Substitutions in an antibody Fv against a Leifsonia stress-response protein

The binder, an antibody Fv, covered an arginine-rich surface formed mainly by a helix and the following strand of its target, the stress-response A/B barrel domain-containing protein of Leifsonia xyli subsp. xyli. All structures and binding outcomes were predictions from a modeled interface, not measurements.

Target sequence: MTIRHVVMLKLATEDPSERAEQVARIKAGIESLPAVVPEILSFEVGINALFSGENHDVVLIGDFADAEALQRYVDAPAHREIAGYIRTVVRGRSAVDFEL

Starting Fv: VH: QVQLVQSGAEVRKPGASVKVSCKASGDSLRNYGYSWVRQAPGQGLEWMGSIFLYYGTIAYAQKFQGRVTITADESTSTAYMELSSLRSEDTAIYYCARGDLSDNHADSWGKGTLVTVSS VL: DIQMTQSPSTLSASIGDRVTITCRASEGIDNELAWYQQKPGKAPKLLIYKASTLQSGAPSRFSGSGSGTDFTLTISSLQPDDFATYYCQQYATRIKTFGGGTKLEIK

The predicted pose of the binder on its target:
Amino acid sequence: MTIRHVVMLKLATEDPSERAEQVARIKAGIESLPAVVPEILSFEVGINALFSGENHDVVLIGDFADAEALQRYVDAPAHREIAGYIRTVVRGRSAVDFEL
Amino acid sequence: QVQLVQSGAEVRKPGASVKVSCKASGDSLRNYGYSWVRQAPGQGLEWMGSIFLYYGTIAYAQKFQGRVTITADESTSTAYMELSSLRSEDTAIYYCARGDLSDNHADSWGKGTLVTVSS
Amino acid sequence: DIQMTQSPSTLSASIGDRVTITCRASEGIDNELAWYQQKPGKAPKLLIYKASTLQSGAPSRFSGSGSGTDFTLTISSLQPDDFATYYCQQYATRIKTFGGGTKLEIK
């Protein structure tokens, strides 16, 4: 049962230039993961284009073979490093994990 | 195992500033995150701010924004916290704490620095 | 900021008891919660991170559970060394916050 992992991030910064830099860093870091984390079946990063200030700033969408594969991804060293950075720049995070 | 060695107790008058140091022996500051946490007498723990040199990020609790400055000197492996415009309510033990970059929690703590603010 | 509500504020228990302390976040924090133990006159000590991962060197009678907003610290059989104050902390966002603490006292 494939799990679709969806995460939306709201950045803490109110400066548009700083937000753009942080979003780009998050996107680049996340997009580097499929090369070193085989559990990732597919991965997509979306940057919010509309209603800034109301909407979250970034969405991450990934597919995993099952819940155990998702857990291995969560625990992977490469993911943990990027997640560590993300925690220092966000004010909120929302997630939905569902079966396809 | 890292040791976090904090500067000694301080006494200040209201309106002054204090700067507390935290020396991390044996490791580069860049490899970890550093947090400052205070505890007033008989009270709970209060997070003041954190610095992550590797990520290039600093954050302060809203309560202290504008009064607290967290810095680091990599050449001496020392983190600093400066609190300005001191009030009697700032009397507390000030801890530095260190954590893994990946988890952002604190796995090592200094012994604390007592700062007393009295007229 | 994410508020952390910890309960009870004080708990009396006897050696050998099973003890449960709870922590509730005002917003979802996934599993990004730590538990600290603090004895009088000492710095806090990390017991658990990622809600349920026991820190190296911490006694196995400590366990953590929960995700999202509701979290529990459990001591399976209380020992004399466990009388202390316990704090939860969320580290999910840029601003970290502690719970108010739970003082565990001998009955």

Residues are numbered sequentially along each chain, not by an antibody scheme. Each candidate was compared with the parent sequence, the best design up to that point.

Candidate 1. When light-chain E32R was introduced, the predicted verdict was severe impairment. Glu32, in CDR-L1, had formed a salt bridge with target Arg87, whereas the variant had no reliable docked structure. Placing a positive charge beside this arginine probably caused repulsion.

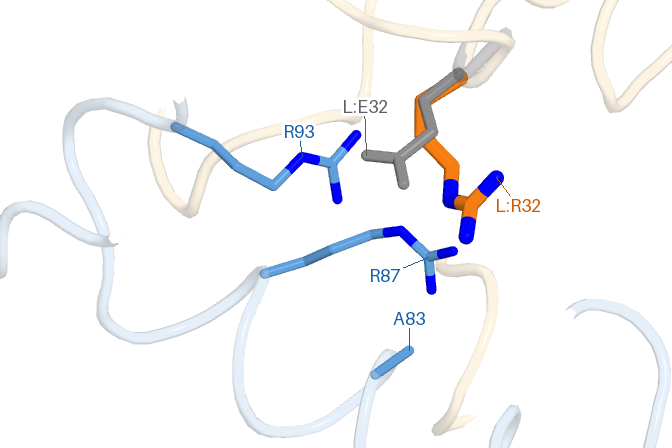
Light-chain E32R overlaid on the parent pose near target Arg87 and Arg93, with the old side chain gray, the new one orange and target residues blue. These views use one predicted model apiece and draw its polar contacts as dashes; the description keeps to bonds found in a majority of the models.

Candidate 2. The light-chain A92Y variant was predicted to be an improved binder. Ala92, in CDR-L3, had only grazed target Arg87 and Val90. Tyrosine packed against target Arg93 and made backbone hydrogen bonds with it, apparently outweighing the loss of the salt bridge between that arginine and light-chain Asp30. A92Y entered the parent sequence.

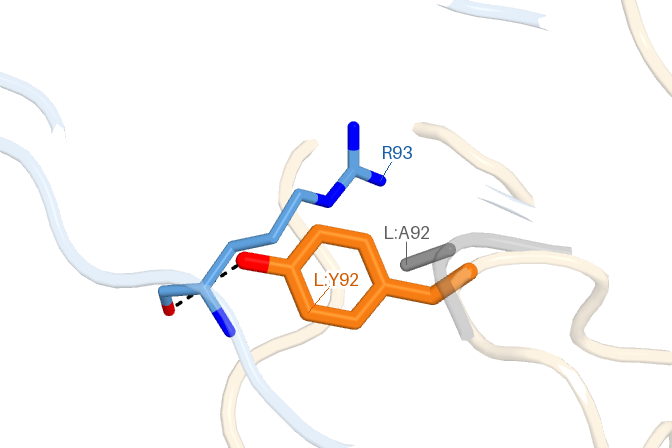
Light-chain A92Y beside target Arg93.

Candidate 3. Heavy-chain Y55V rendered the Fv far less potent in predicted binding. Tyr55, in CDR-H2, had lain against target Gly84, Tyr85 and Thr88, with hydrogen bonds from its backbone to target Arg25 and from its hydroxyl to the target Glu81 backbone. Valine, probably too short to span this helical surface, gave no dependable complex.

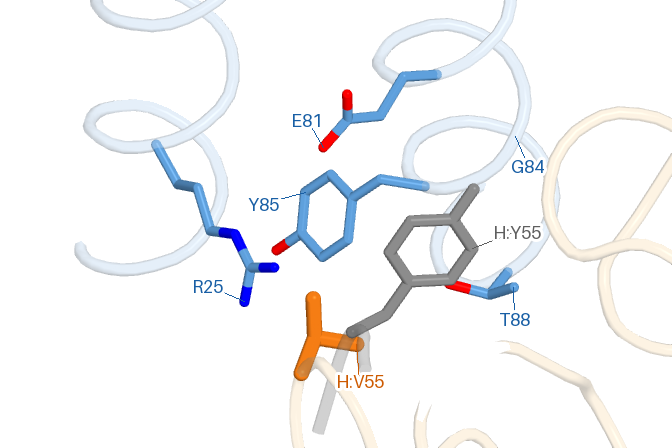
Heavy-chain Y55V superposed on the parent pose near target Glu81, Gly84, Tyr85 and Thr88.

Candidate 4. With light-chain T93V, predicted binding rose. Thr93, in CDR-L3, had rested against target Arg91; valine did so too and added contact with target Val90. Exchanging a hydroxyl for a methyl group plausibly suited this nonpolar contact, and the substitution was kept.

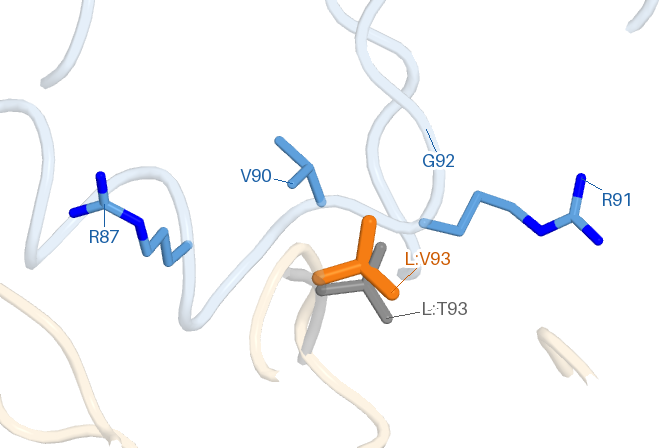
Light-chain T93V beside target Val90 and Arg91.

Candidate 5. For heavy-chain T57L, the computed verdict was a large impairment. Thr57, in CDR-H2, had touched target Tyr85 and Thr88 and hydrogen-bonded to the latter. The leucine variant could not be placed with confidence, perhaps because its side chain was bulkier and lacked a hydroxyl.

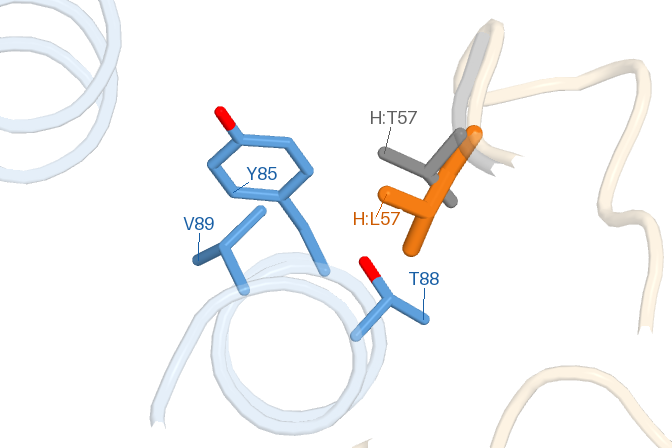
Heavy-chain T57L overlaid on the parent pose near target Tyr85, Thr88 and Val89.

Candidate 6. The heavy-chain Y55L variant was predicted to be a much poorer binder. No credible binding arrangement emerged. Although longer than valine, leucine presumably could replace neither tyrosine's flat ring on the target helix nor its hydrogen bond to the target Glu81 backbone.

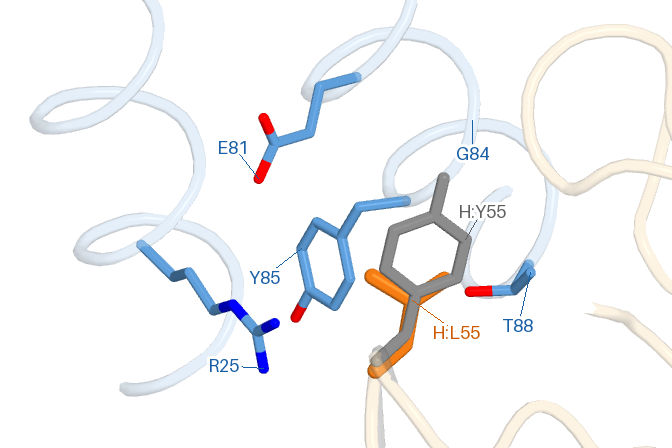
Heavy-chain Y55L superposed on the parent pose near target Glu81, Gly84, Tyr85 and Thr88.

Candidate 7. Light-chain R94Q made the Fv more potent in predicted binding. Like arginine, glutamine at this CDR-L3 position touched target Thr88 and paired its backbone with those of target Arg87 and Val90. It also contacted target Ala12 and hydrogen-bonded to the Thr88 backbone. That bond, and less positive charge facing a basic surface, may explain the gain. R94Q was carried forward.

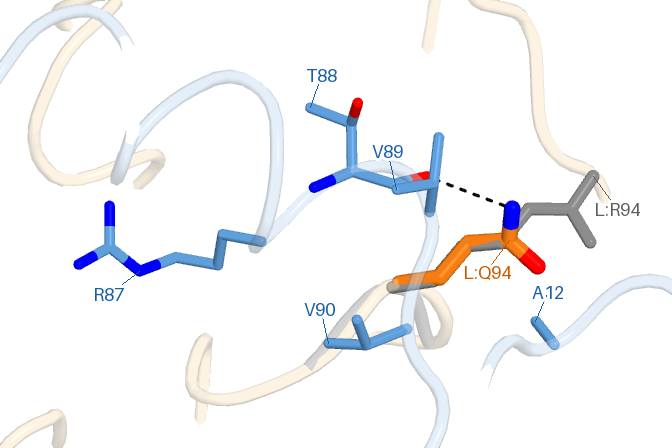
Light-chain R94Q among target Ala12, Arg87, Thr88 and Val90.

Candidate 8. Given light-chain Y92W, predicted binding stayed about level. Tryptophan packed against target Arg93 as tyrosine had, bonding to it through the light-chain backbone instead of the side chain. Either aromatic ring seemed adequate, and Tyr92 remained.

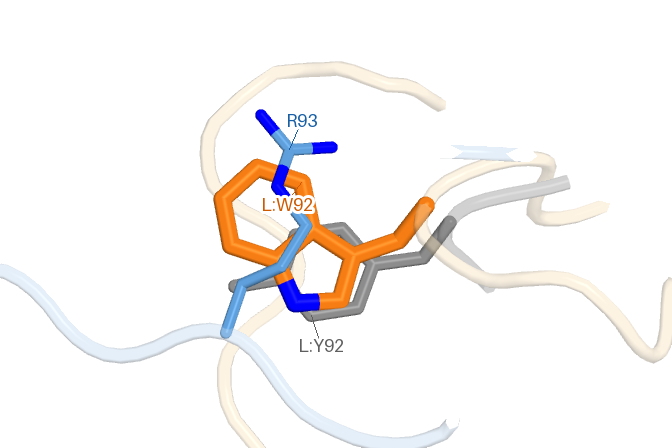
Light-chain Y92W beside target Arg93.

Candidate 9. When light-chain E32Y was introduced, the predicted verdict was essentially no change. Glu32 by then formed salt bridges with target Arg87 and Arg93. Tyrosine gave these up but hydrogen-bonded to and lay against Arg87, while heavy-chain Asn104 lost contact with that residue. A negative charge therefore appeared dispensable here, although the parent sequence kept Glu32.

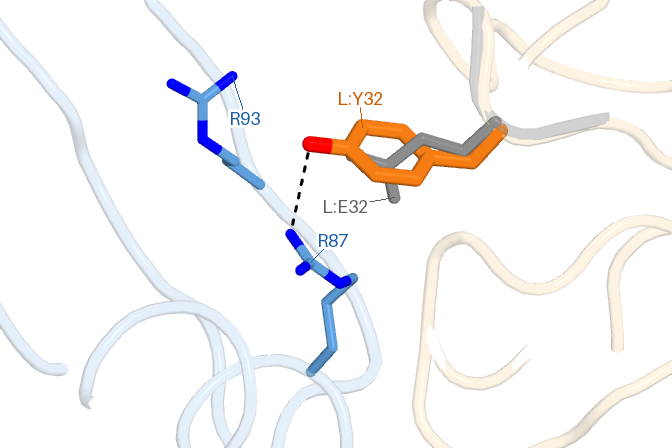
Light-chain E32Y near target Arg87 and Arg93.

Candidate 10. The heavy-chain Y55P variant was computed to be a greatly impaired binder. Proline touched target Arg25 and Tyr85 but lost tyrosine's hydrogen bonds and its packing on target Gly84 and Thr88. Neighboring heavy-chain Tyr54 also released target Glu81, suggesting that proline's constrained backbone disturbed the loop.

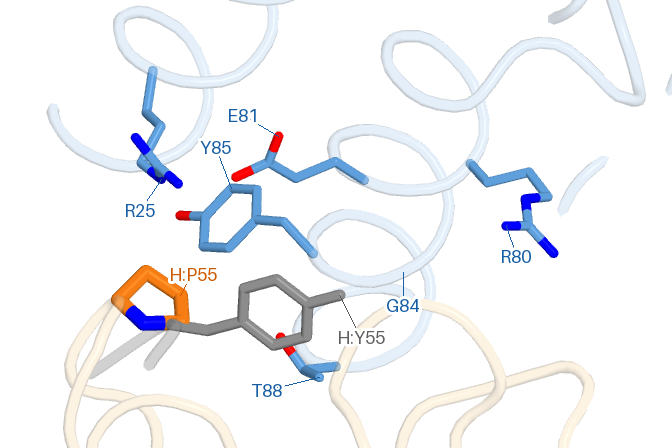
Heavy-chain Y55P near target Arg25, Glu81, Gly84, Tyr85 and Thr88.

Candidate 11. Heavy-chain Y55M left the Fv far weaker in predicted binding. Its position on the target was uncertain. Methionine offered length and hydrophobicity, but a flexible chain was apparently no substitute for a rigid, hydroxyl-tipped ring against the helix.

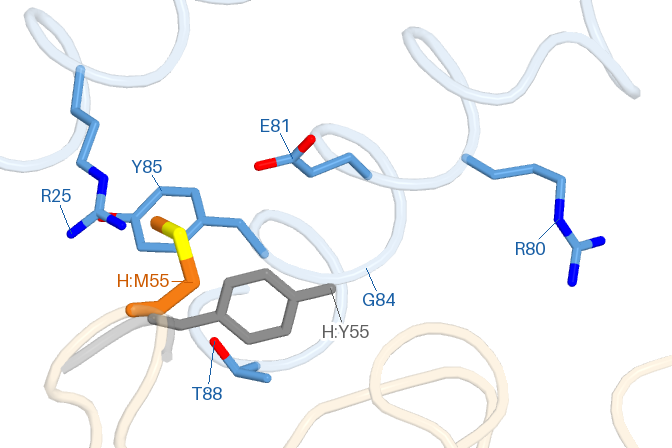
Heavy-chain Y55M overlaid on the parent pose near target Glu81, Gly84, Tyr85 and Thr88.

Candidate 12. With heavy-chain Y55N, predicted binding dropped sharply. Again no trustworthy complex was obtained. Asparagine could form hydrogen bonds but probably lacked the reach and surface to cover target Gly84, Tyr85 and Thr88.

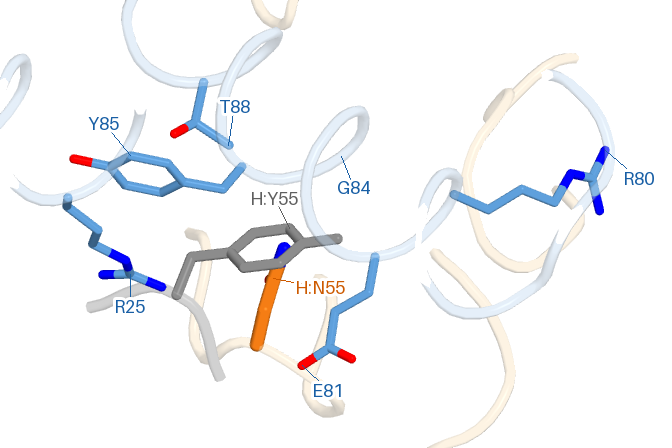
Heavy-chain Y55N with target Glu81, Gly84, Tyr85 and Thr88.

Candidate 13. For light-chain Q94E, the predicted verdict was severe impairment. Backbone pairing with target Arg87 and Val90 survived, but the target Ala12 contact and the hydrogen bond to the Thr88 backbone disappeared. Glutamate cannot donate that bond, and its charge may have been unfavorable near backbone carbonyls, despite the target's many arginines.

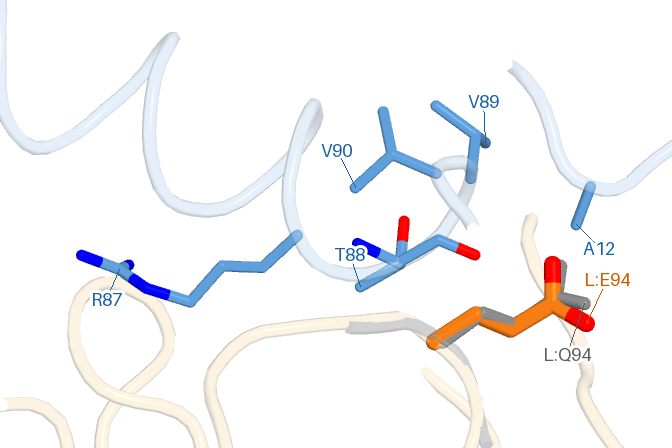
Light-chain Q94E among target Ala12, Arg87, Thr88 and Val90.

Candidate 14. The heavy-chain N104Q variant was predicted to be a better binder. Asn104, in CDR-H3, had simply rested against target Arg87. Glutamine kept this contact and, probably through its extra methylene, reached the target Gly84 backbone with a hydrogen bond. Heavy-chain Ser102 also gained a bond to the target Arg80 backbone, and light-chain Val93 met target Gly92. N104Q joined the parent sequence.

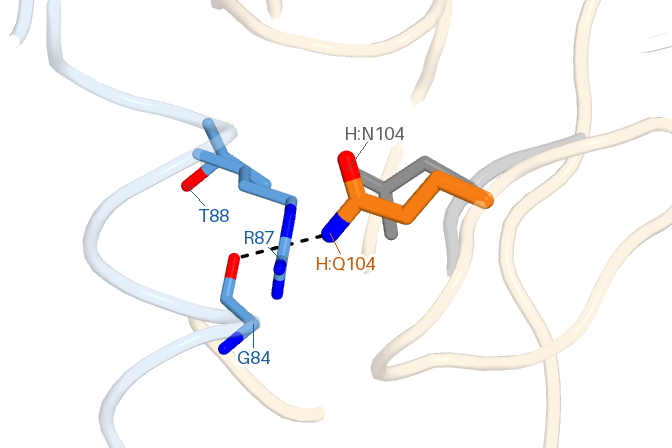
Heavy-chain N104Q beside target Gly84 and Arg87.

Candidate 15. Heavy-chain Y55L, now made in the updated parent sequence, rendered predicted binding far weaker. The variant again lacked a convincing docked structure, so gains elsewhere apparently could not compensate for removing tyrosine from the target helix.

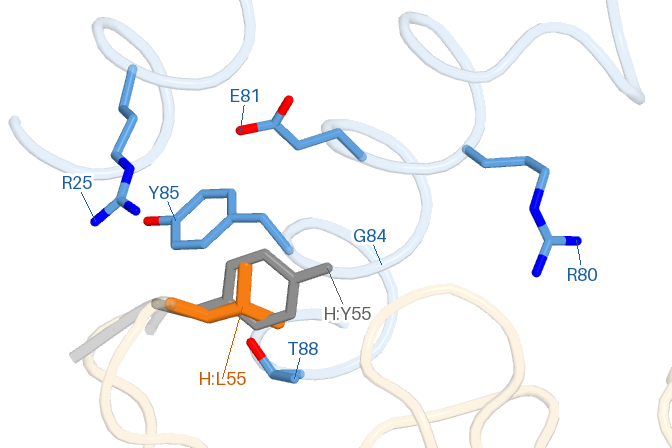
Heavy-chain Y55L superposed on the updated parent pose near target Glu81, Gly84, Tyr85 and Thr88.

Candidate 16. Given heavy-chain S102P, predicted binding fell. Proline at this CDR-H3 position still touched target Arg80 and kept a backbone hydrogen bond to target Arg87, but lost serine's bond to the Arg80 backbone. Heavy-chain Asp100 also lost its salt bridge with Arg80, and heavy-chain Tyr55 its bond to target Glu81, suggesting a wider shift.

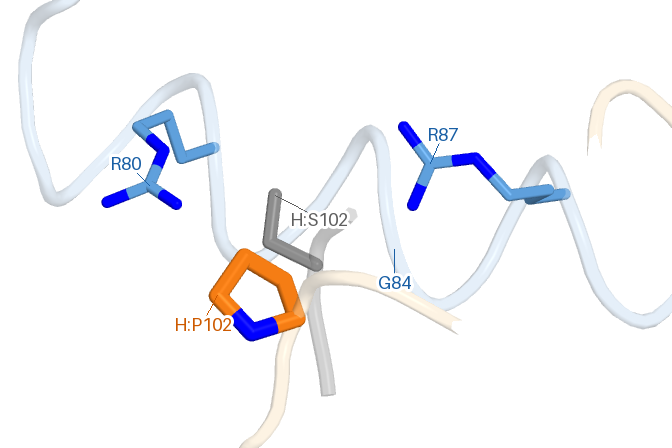
Heavy-chain S102P near target Arg80, Gly84 and Arg87.

Candidate 17. When heavy-chain Y55R was introduced, the computed verdict was a large impairment. Arginine preserved most of tyrosine's contacts and added a salt bridge with target Glu81, but no longer packed against target Thr88. These changes alone hardly explained so large a decline; positive charge near target Arg25 may have contributed.

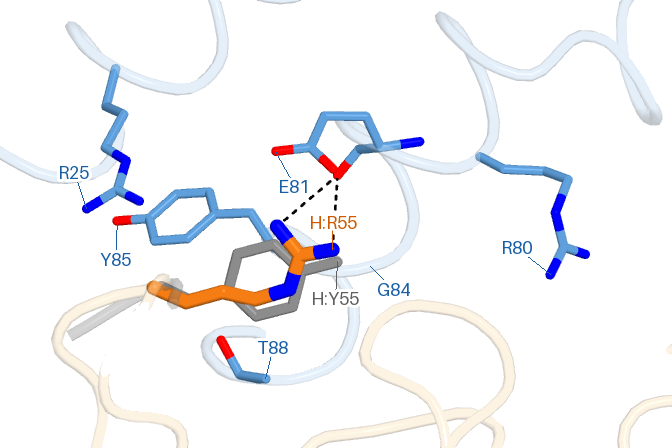
Heavy-chain Y55R near target Arg25, Glu81, Tyr85 and Thr88.

Candidate 18. The light-chain Q94Y variant was predicted to be a poorer binder. Tyrosine retained the backbone pairing and packed more widely, against target Ala12, Thr88, Val90 and Arg91, but lost glutamine's hydrogen bond to the Thr88 backbone. Extra surface seemingly did not repay that loss.

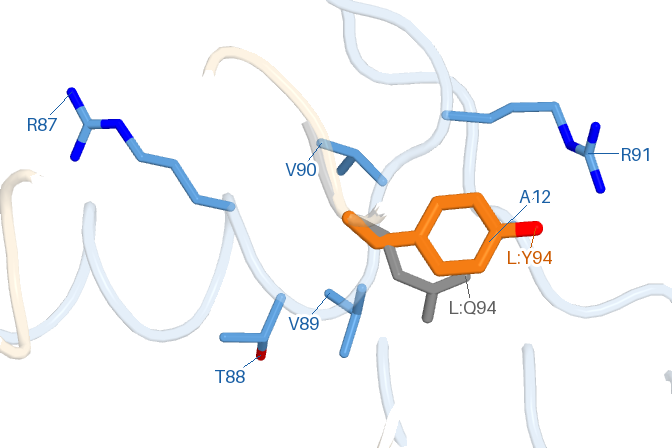
Light-chain Q94Y among target Ala12, Thr88, Val90 and Arg91.

The best design overall was candidate 14, which carried light-chain A92Y+T93V+R94Q and heavy-chain N104Q. It had a confidently modeled interface and was predicted to bind far better than the starting Fv.

Final Fv: VH: QVQLVQSGAEVRKPGASVKVSCKASGDSLRNYGYSWVRQAPGQGLEWMGSIFLYYGTIAYAQKFQGRVTITADESTSTAYMELSSLRSEDTAIYYCARGDLSDQHADSWGKGTLVTVSS VL: DIQMTQSPSTLSASIGDRVTITCRASEGIDNELAWYQQKPGKAPKLLIYKASTLQSGAPSRFSGSGSGTDFTLTISSLQPDDFATYYCQQYYVQIKTFGGGTKLEIK

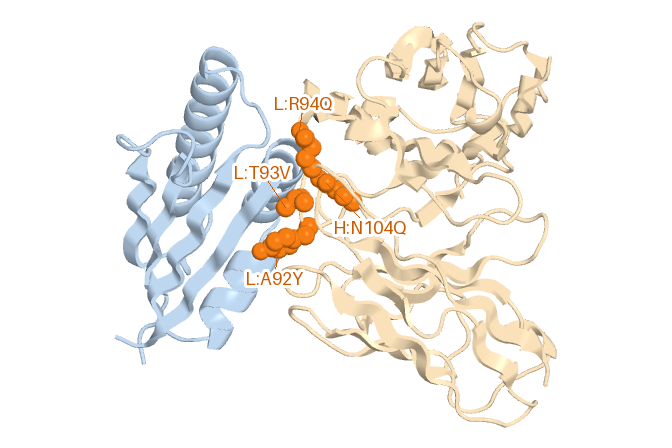
The final complex, with the target pale blue, the binder pale orange and side chains that differ from the start as orange spheres.

On the target helix, the predictions favored heavy-chain Tyr55 against Gly84, Tyr85 and Thr88; every replacement tried, whether aliphatic, polar, charged or proline, fared far worse. They also favored small hydroxyl-bearing residues at heavy-chain positions 57 and 102, and glutamine at heavy-chain 104 to reach the target backbone. Heavy-chain Asp100 and Asp103 paired with target Arg80 but were never varied.

Toward the target strand, the predictions favored an aromatic ring at light-chain 92 against target Arg93, valine at 93 beside target Val90, and glutamine at 94 as a neutral donor to the target Thr88 backbone. Light-chain 32, facing target Arg87, accepted glutamate or tyrosine. The choices to avoid were arginine at light-chain 32, glutamate or tyrosine at light-chain 94, leucine at heavy-chain 57 and proline at heavy-chain 102. On this basic surface, the predictions favored close packing and well-placed hydrogen bonds over charge complementarity alone.